# Side-chain replacements in an antibody Fv against a Gemmataceae plasmid stabilization protein

The target is a plasmid stabilization system protein from Gemmataceae: MNSPLQFHPATREEIREAYRWYEQQLTGLGQQFLDDCQNLFALIAESPLRFAFAEDDIREATLKRFPYTVYYRIVADHVRVLAIYHNARGNEPWRLRE

The starting design is an antibody Fv with a heavy chain (HC) and a light chain (LC), each numbered sequentially: VH: QVQLVQSGAEVKKPGSSVKVSCKASGGTISVFLVSWVRQAPGQGLEWMGWIIVSEGRTNYAQKFQGRVIITADESSNTAYMELNSLKSEDTAVYYCAKMKIKRRHRGSNLLEATLDIWGQGTMVTVSS VL: DIVLTQTPLSLPVSLGDQASISCRSSQSLEDEYGDSDLHWYLQKPGQSPKLLIYKVSNRASGVPDRFSGSGSGTDFTLKISRVEAEDLGVYFCSQADGQTRITFGAGTKLELK

All of its interface contacts come from the HC. In CDR-H3, HC K100, I101 and R103 run along the target's acidic F53–D57 loop, with HC R103 reaching the strand residue E60. In CDR-H2, HC S54 hydrogen-bonds to target D57 and A76, while in CDR-H1, HC V31 rests against target R73. The structures and binding effects described here, however plausible, are only computed predictions.

## HC S54->Y and K100->F

One would expect this mutant to bind much more weakly than the starting design. The replacements remove the CDR-H2 hydroxyl that bonds to target D57 and the CDR-H3 charge that pairs with target E55 and D56. No reliable pose emerges, so the aromatic rings' contacts are unknown.

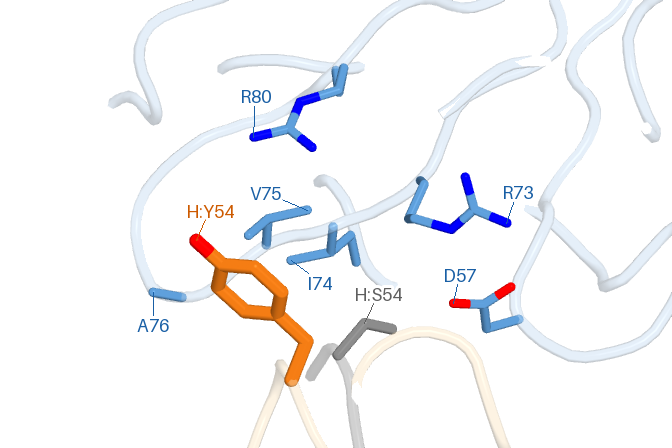
HC S54->Y, laid onto the earlier pose near target D57, R73 and A76, with the old side chain gray, the new one orange and target residues blue. The close-ups each come from a single predicted structure, whose polar contacts are dashed; the text follows the consensus of the predictions, so the two can differ.

## HC V31->Q and S54->T

If tested, this pair should come out far behind the running best, still the starting design. Glutamine replaces a small nonpolar contact with target R73, and threonine adds a branch beside the hydroxyl that bonds to target D57. The complex is too uncertain to show which matters.

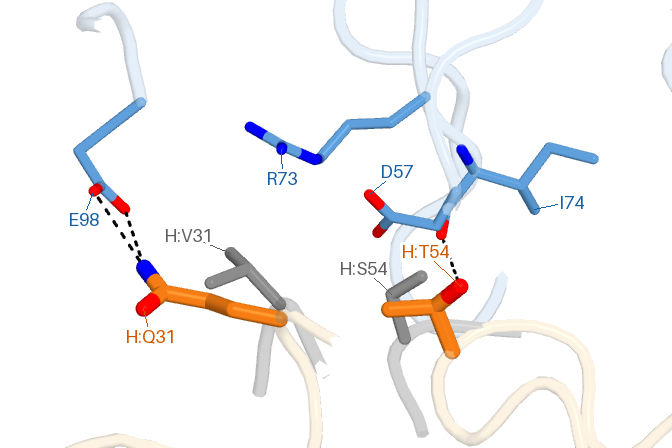
HC V31->Q and S54->T with target D57, R73, I74 and E98.

## HC I101->R and K102->W

After these CDR-H3 replacements, the binder is predicted to hold the target far more loosely than the running best does. HC I101 lies against target F53 and D56, whereas K102 only grazes target A54 and E55. Two bulky neighbours might disturb the loop, but no dependable structure confirms this.

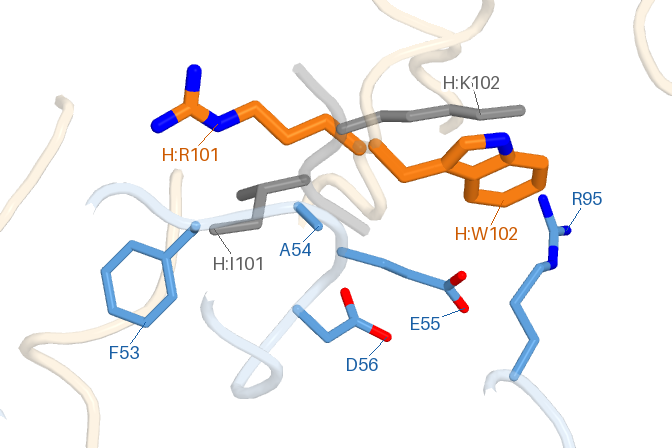
HC I101->R and K102->W beside target F53, A54, E55 and D56.

## HC F32->R and K100->F

One would expect this mutant to bind more tightly than the running best. HC F32 has no lasting target contact, but arginine lies against target D56 and D57 and forms a salt bridge with E98, despite the nearby positive R73. HC F100 keeps contact with target E55 but gives up the lysine's salt bridges. HC V31 leaves target R73, and HC E55 loses its bridge to target R59.

The positive charge may be better placed at HC 32, although the two effects cannot be separated. Both replacements are carried forward.

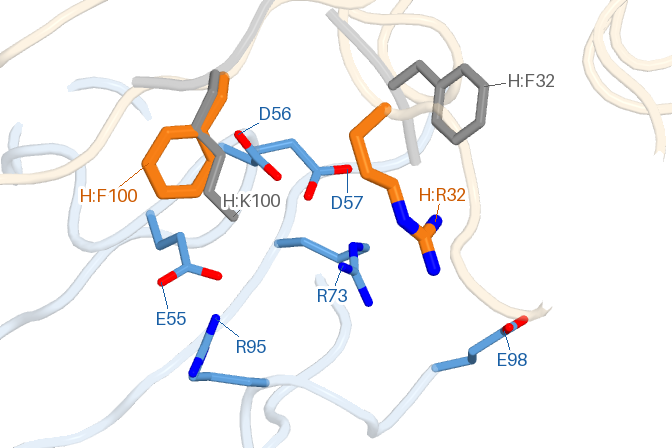
HC F32->R and K100->F among target E55, D56, D57, R73 and E98.

## HC R106->V and L111->A

If tested, this mutant should fall far behind the running best. HC R106 only brushes the target, whereas L111 lies against target F53, and neither shorter replacement keeps a steady contact. HC I101 also slips away from target F53 and D56, suggesting that the leucine helps seat CDR-H3.

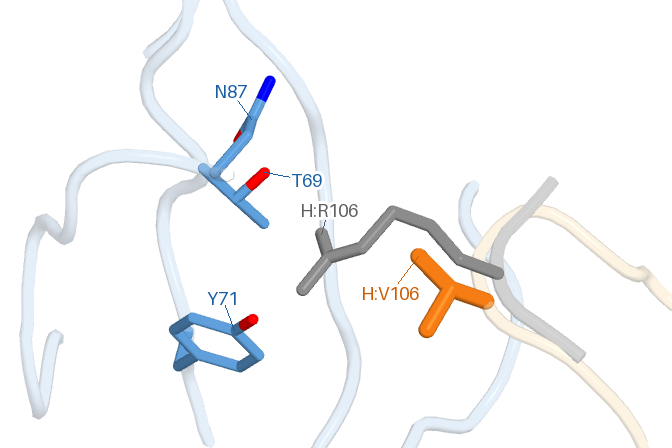
HC R106->V near target T69, Y71 and N87.

## HC F100->Y and I101->R

With these replacements, the binder is predicted to grip more tightly than the running best. Tyrosine extends the ring's contact from target E55 to D56. Arginine preserves the isoleucine's packing and backbone hydrogen bonds and adds a bond to the target D56 backbone, while HC K102 settles against target E55.

Both side chains combine packing surface with hydrogen-bond donors, which plausibly suits this acidic loop. Both are kept, and the earlier setback with HC I101->R now seems to reflect its partner replacement or its background.

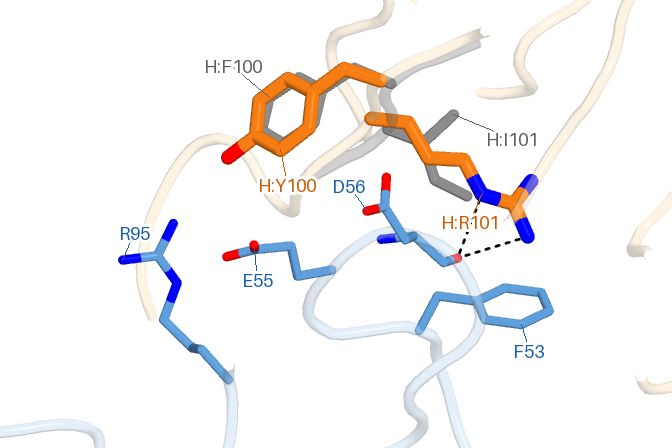
HC F100->Y and I101->R against target F53, E55 and D56.

## HC R32->S and Y100->S

One would expect this mutant to bind more weakly than the running best. HC S32 loses the arginine's contacts, including the salt bridge to target E98, and HC S100 only skims target D56. Serine appears too short at these sites, and renewed contacts from HC V31 and L33 do not compensate.

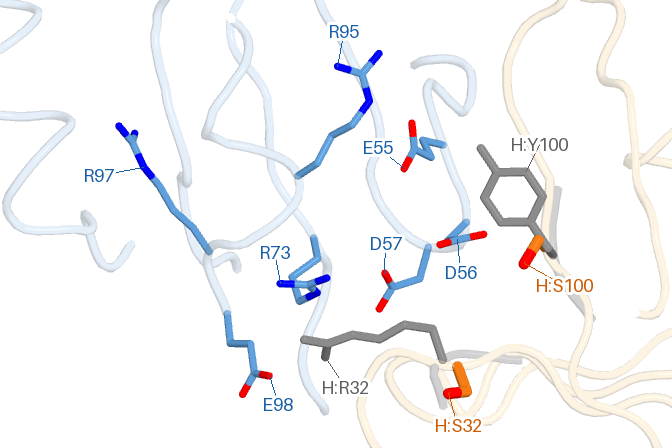
HC R32->S and Y100->S with target E55, D56, D57 and E98.

## HC R32->K and M99->R

If tested, this pair should rank far below the running best. Lysine retains the charge facing target E98, while arginine adds another in CDR-H3, where methionine scarcely reaches target D56. The mutant cannot be placed reliably, leaving the loss unexplained.

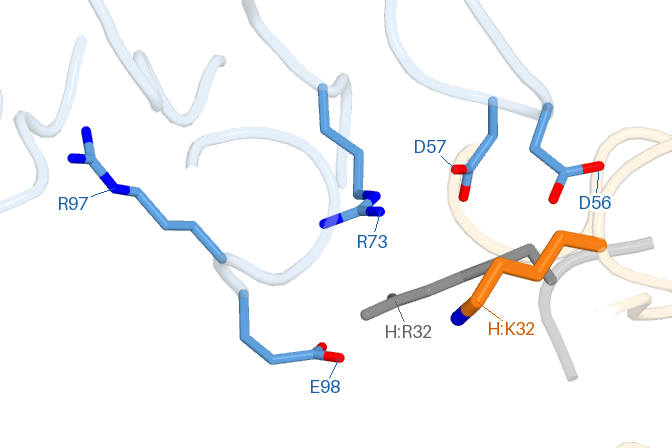
HC R32->K near target D56, D57, R73 and E98.

## HC R103->Q and L111->I

After these replacements, the modelled hold is looser than that of the running best. Glutamine keeps the backbone bond to target A54 but trades the salt bridge with E60 for a neutral hydrogen bond. Isoleucine, branched nearer its backbone, hardly reaches target F53. Either loss could outweigh the new hydrogen bonds to the target loop.

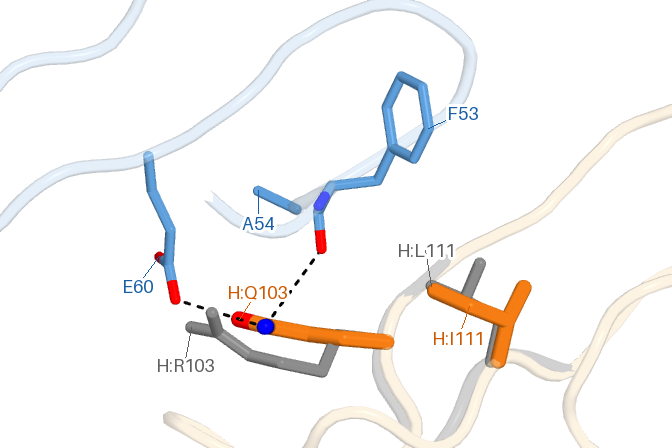
HC R103->Q and L111->I with target F53, A54 and E60.

## HC R32->K and S54->A

One would expect this mutant to bind about as tightly as the running best, which stays in place. Lysine preserves the bridge to target E98. Alanine loses the hydroxyl's bonds to target D57 and I74 but retains contact with V75 and the backbone bond to A76, while HC I29 and S30 gain contacts at the target's C-terminus.

The serine hydroxyl thus seems dispensable here. Lysine is also tolerated, casting suspicion on HC M99->R in the earlier pair.

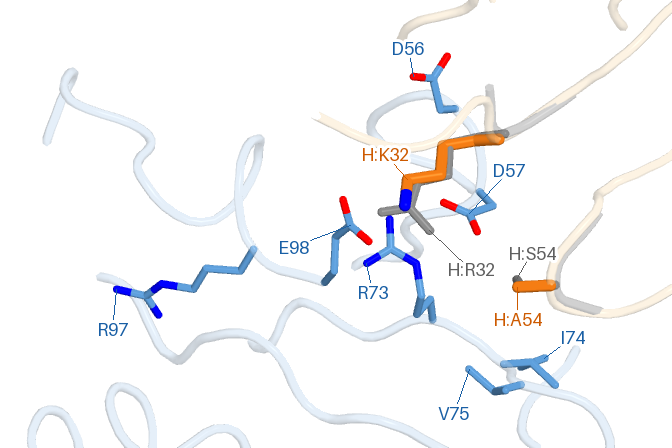
HC R32->K and S54->A with target D57, I74, V75 and E98.

## HC R32->H and R101->Y

If tested, this mutant should trail the running best by a wide margin. Mostly neutral rings replace the arginines that engage target E98 and the D56 backbone. Lost charge beside an acidic surface is a plausible cause, though there is no trustworthy pose to inspect.

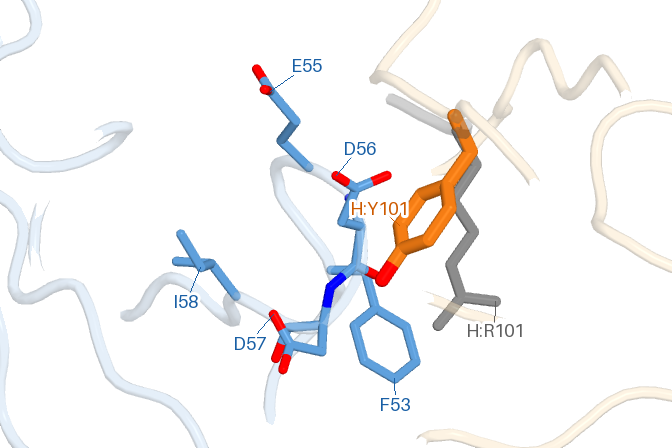
HC R101->Y, laid onto the earlier pose beside target F53, E55 and D56.

## HC R57->N and Y100->K

After these replacements, the binder is expected to hold on more loosely than the running best. HC N57 gives up contact with target L49. The restored lysine at HC 100 merely grazes target D56 and does not recover its original salt bridges. HC R32 also loses contact with target D56, and HC S54 its bond to target A76, so the disturbance seems to spread.

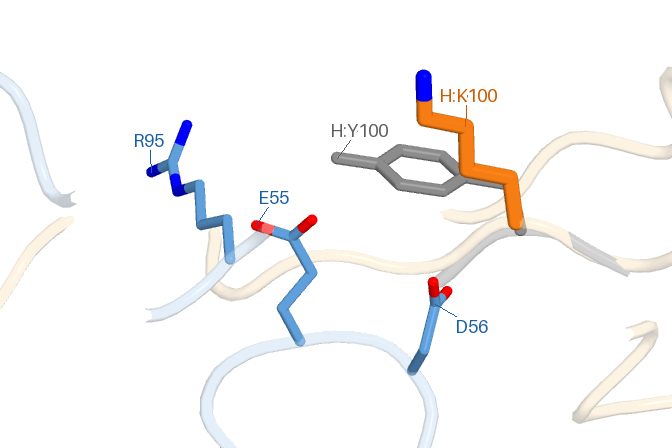
HC Y100->K near target E55, D56 and R95.

## HC S30->N and R106->K

One would expect this mutant to bind much as the running best does, and it is not carried forward. Asparagine donates a hydrogen bond to target E98 as serine does, and lysine, like arginine, only brushes target N87. Both preserve the existing chemistry.

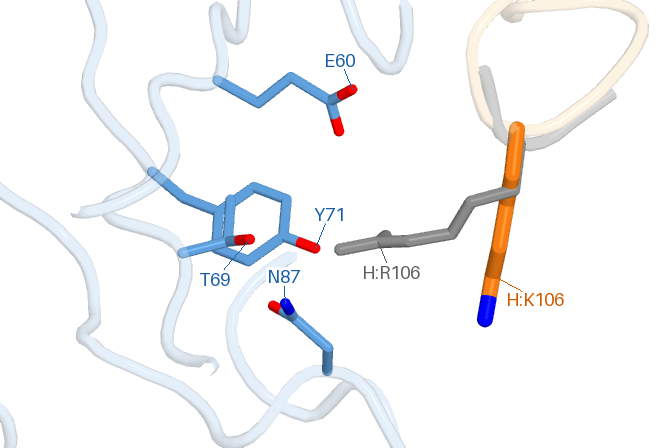
HC R106->K near target T69, Y71 and N87.

## HC S30->D and E55->P

If tested, this pair should finish far behind the running best. Aspartate puts a negative charge where serine bonds to target E98. Proline removes a backbone NH and constrains CDR-H2 where it meets target I74. Either could be disruptive, but the modelling gives no settled complex.

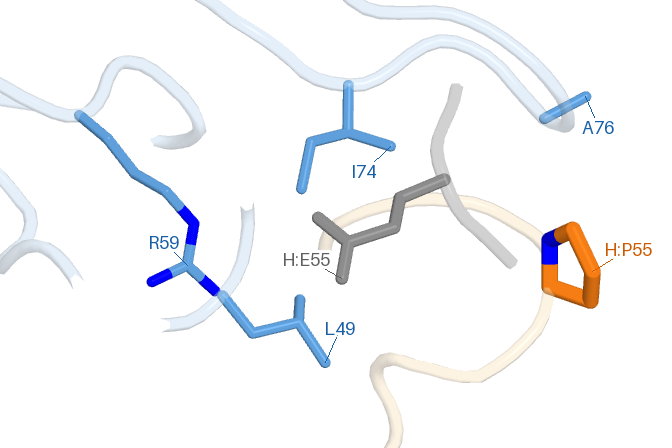
HC E55->P, laid onto the earlier pose near target L49, R59 and I74.

## HC R101->F and R103->N

With this pair, the predicted grip is looser than that of the running best. Phenylalanine still lies against target F53 and D56 but cannot make the arginine's extra bond to the D56 backbone. Asparagine reduces the salt bridge with target E60 to a hydrogen bond. The main-chain bonds survive, which points to the lost arginine side chains.

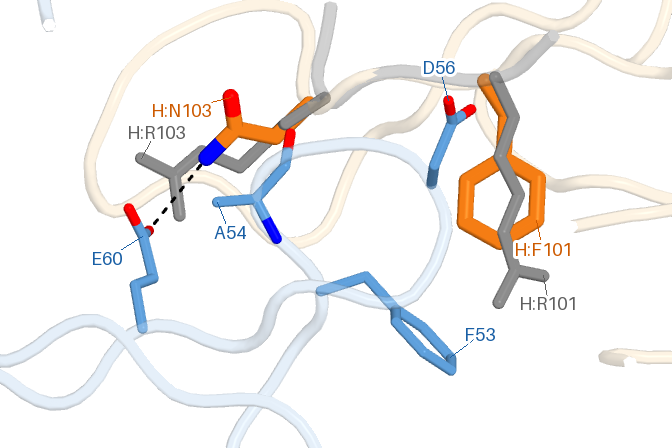
HC R101->F and R103->N with target F53, A54, D56 and E60.

## HC I52->S and S54->Y

One would expect this mutant to bind more tightly than the running best. HC S52 gives up the isoleucine's packing against target F53 and D57. HC Y54 loses the serine's side-chain bonds but keeps the backbone bond to target A76, lies across R73 and V75, and hydrogen-bonds to E98. HC R32 shifts its salt bridge from target E98 to D56, and HC I29 meets target L96 and E98.

Both replacements are kept. The same tyrosine fared poorly in the first mutant, so it may need the smaller neighbour or the changes accumulated since.

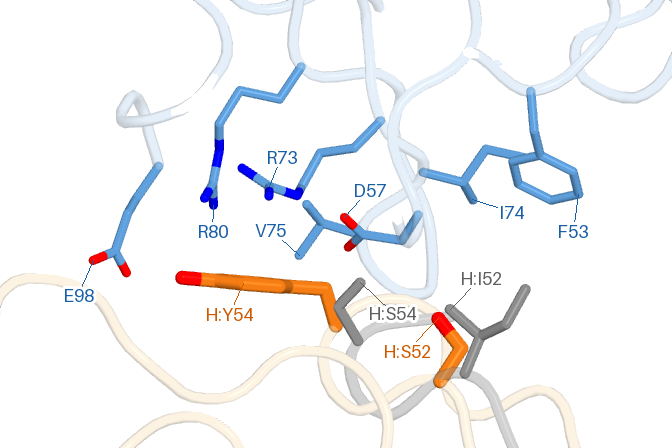
HC I52->S and S54->Y with target F53, D57, R73, V75 and E98.

## HC I29->R and R57->W

If tested, this mutant should come out far behind the running best. HC R29 gains a salt bridge to target E98 but loses contact with L96, while HC W57 still touches target L49. HC S30 loses its bond to target E98, and HC R32 exchanges target D56 for D57 and releases the R95 backbone. The new bridge may come at the expense of the surrounding CDR-H1 network.

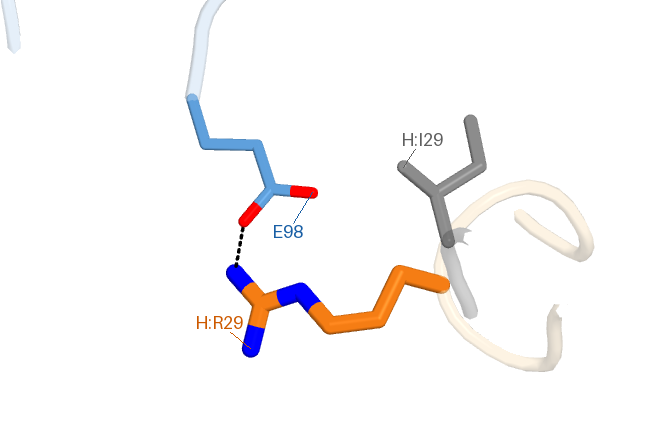
HC I29->R beside target E98, with the old binder laid onto the new pose.

## HC Y54->N and N109->L

After these replacements, the binder is predicted to hold on far more loosely than the running best. Asparagine lacks the ring that spans target R73 and V75 and reaches toward E98. Leucine replaces a CDR-H3 residue that scarcely meets target A52. Without a credible pose, neither can be singled out.

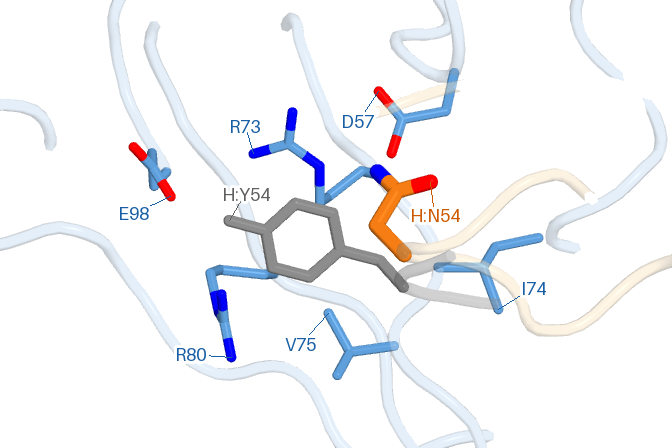
HC Y54->N, laid onto the earlier pose near target R73, V75 and E98.

## The final design and what the target favors

The best design overall carries HC F32->R, I52->S, S54->Y, K100->Y and I101->R, with the LC unchanged. Its interface is modelled with confidence, and it is predicted to bind far more tightly than the starting design.

Its sequence is: VH: QVQLVQSGAEVKKPGSSVKVSCKASGGTISVRLVSWVRQAPGQGLEWMGWISVYEGRTNYAQKFQGRVIITADESSNTAYMELNSLKSEDTAVYYCAKMYRKRRHRGSNLLEATLDIWGQGTMVTVSS VL: DIVLTQTPLSLPVSLGDQASISCRSSQSLEDEYGDSDLHWYLQKPGQSPKLLIYKVSNRASGVPDRFSGSGSGTDFTLKISRVEAEDLGVYFCSQADGQTRITFGAGTKLELK

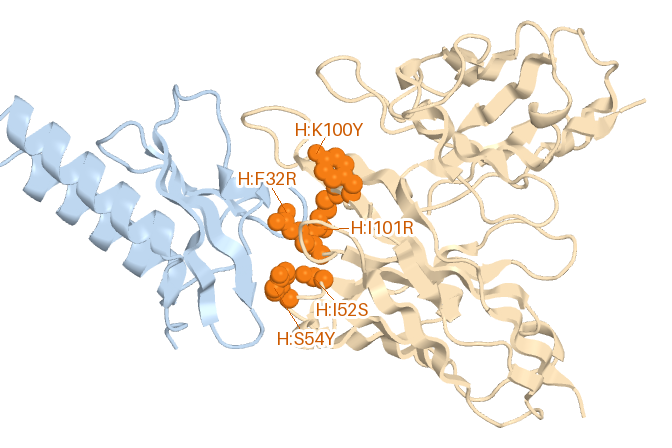
The final complex, with the target pale blue, the binder pale orange and the side chains that differ from the start as orange spheres.

The predictions favor a binder that follows the target's F53–D57 loop with backbone hydrogen bonds from HC 101 and 103, preferably with arginine at both, the latter pairing with target E60. They also favor an aromatic ring at HC 100 against target E55, leucine at HC 111 against target F53, and a long positive side chain at HC 32 among target D56, D57 and E98.

On the neighbouring strand, they favor backbone bonds from HC 54 and 55 to target A76 and I74, with tyrosine at HC 54 when serine occupies HC 52. At the target's C-terminus, isoleucine at HC 29 covers L96, and a small neutral donor at HC 30 suits E98.

Because every replacement was tried in a pair, the warnings are provisional. The predictions argue against shortening HC 32, 100 or 111, neutralizing HC 103, putting an acid beside target E98, or placing proline at HC 55. Nor do they reward positive charge everywhere on this acidic surface, since mutants with arginine at HC 29 or 99 fare poorly.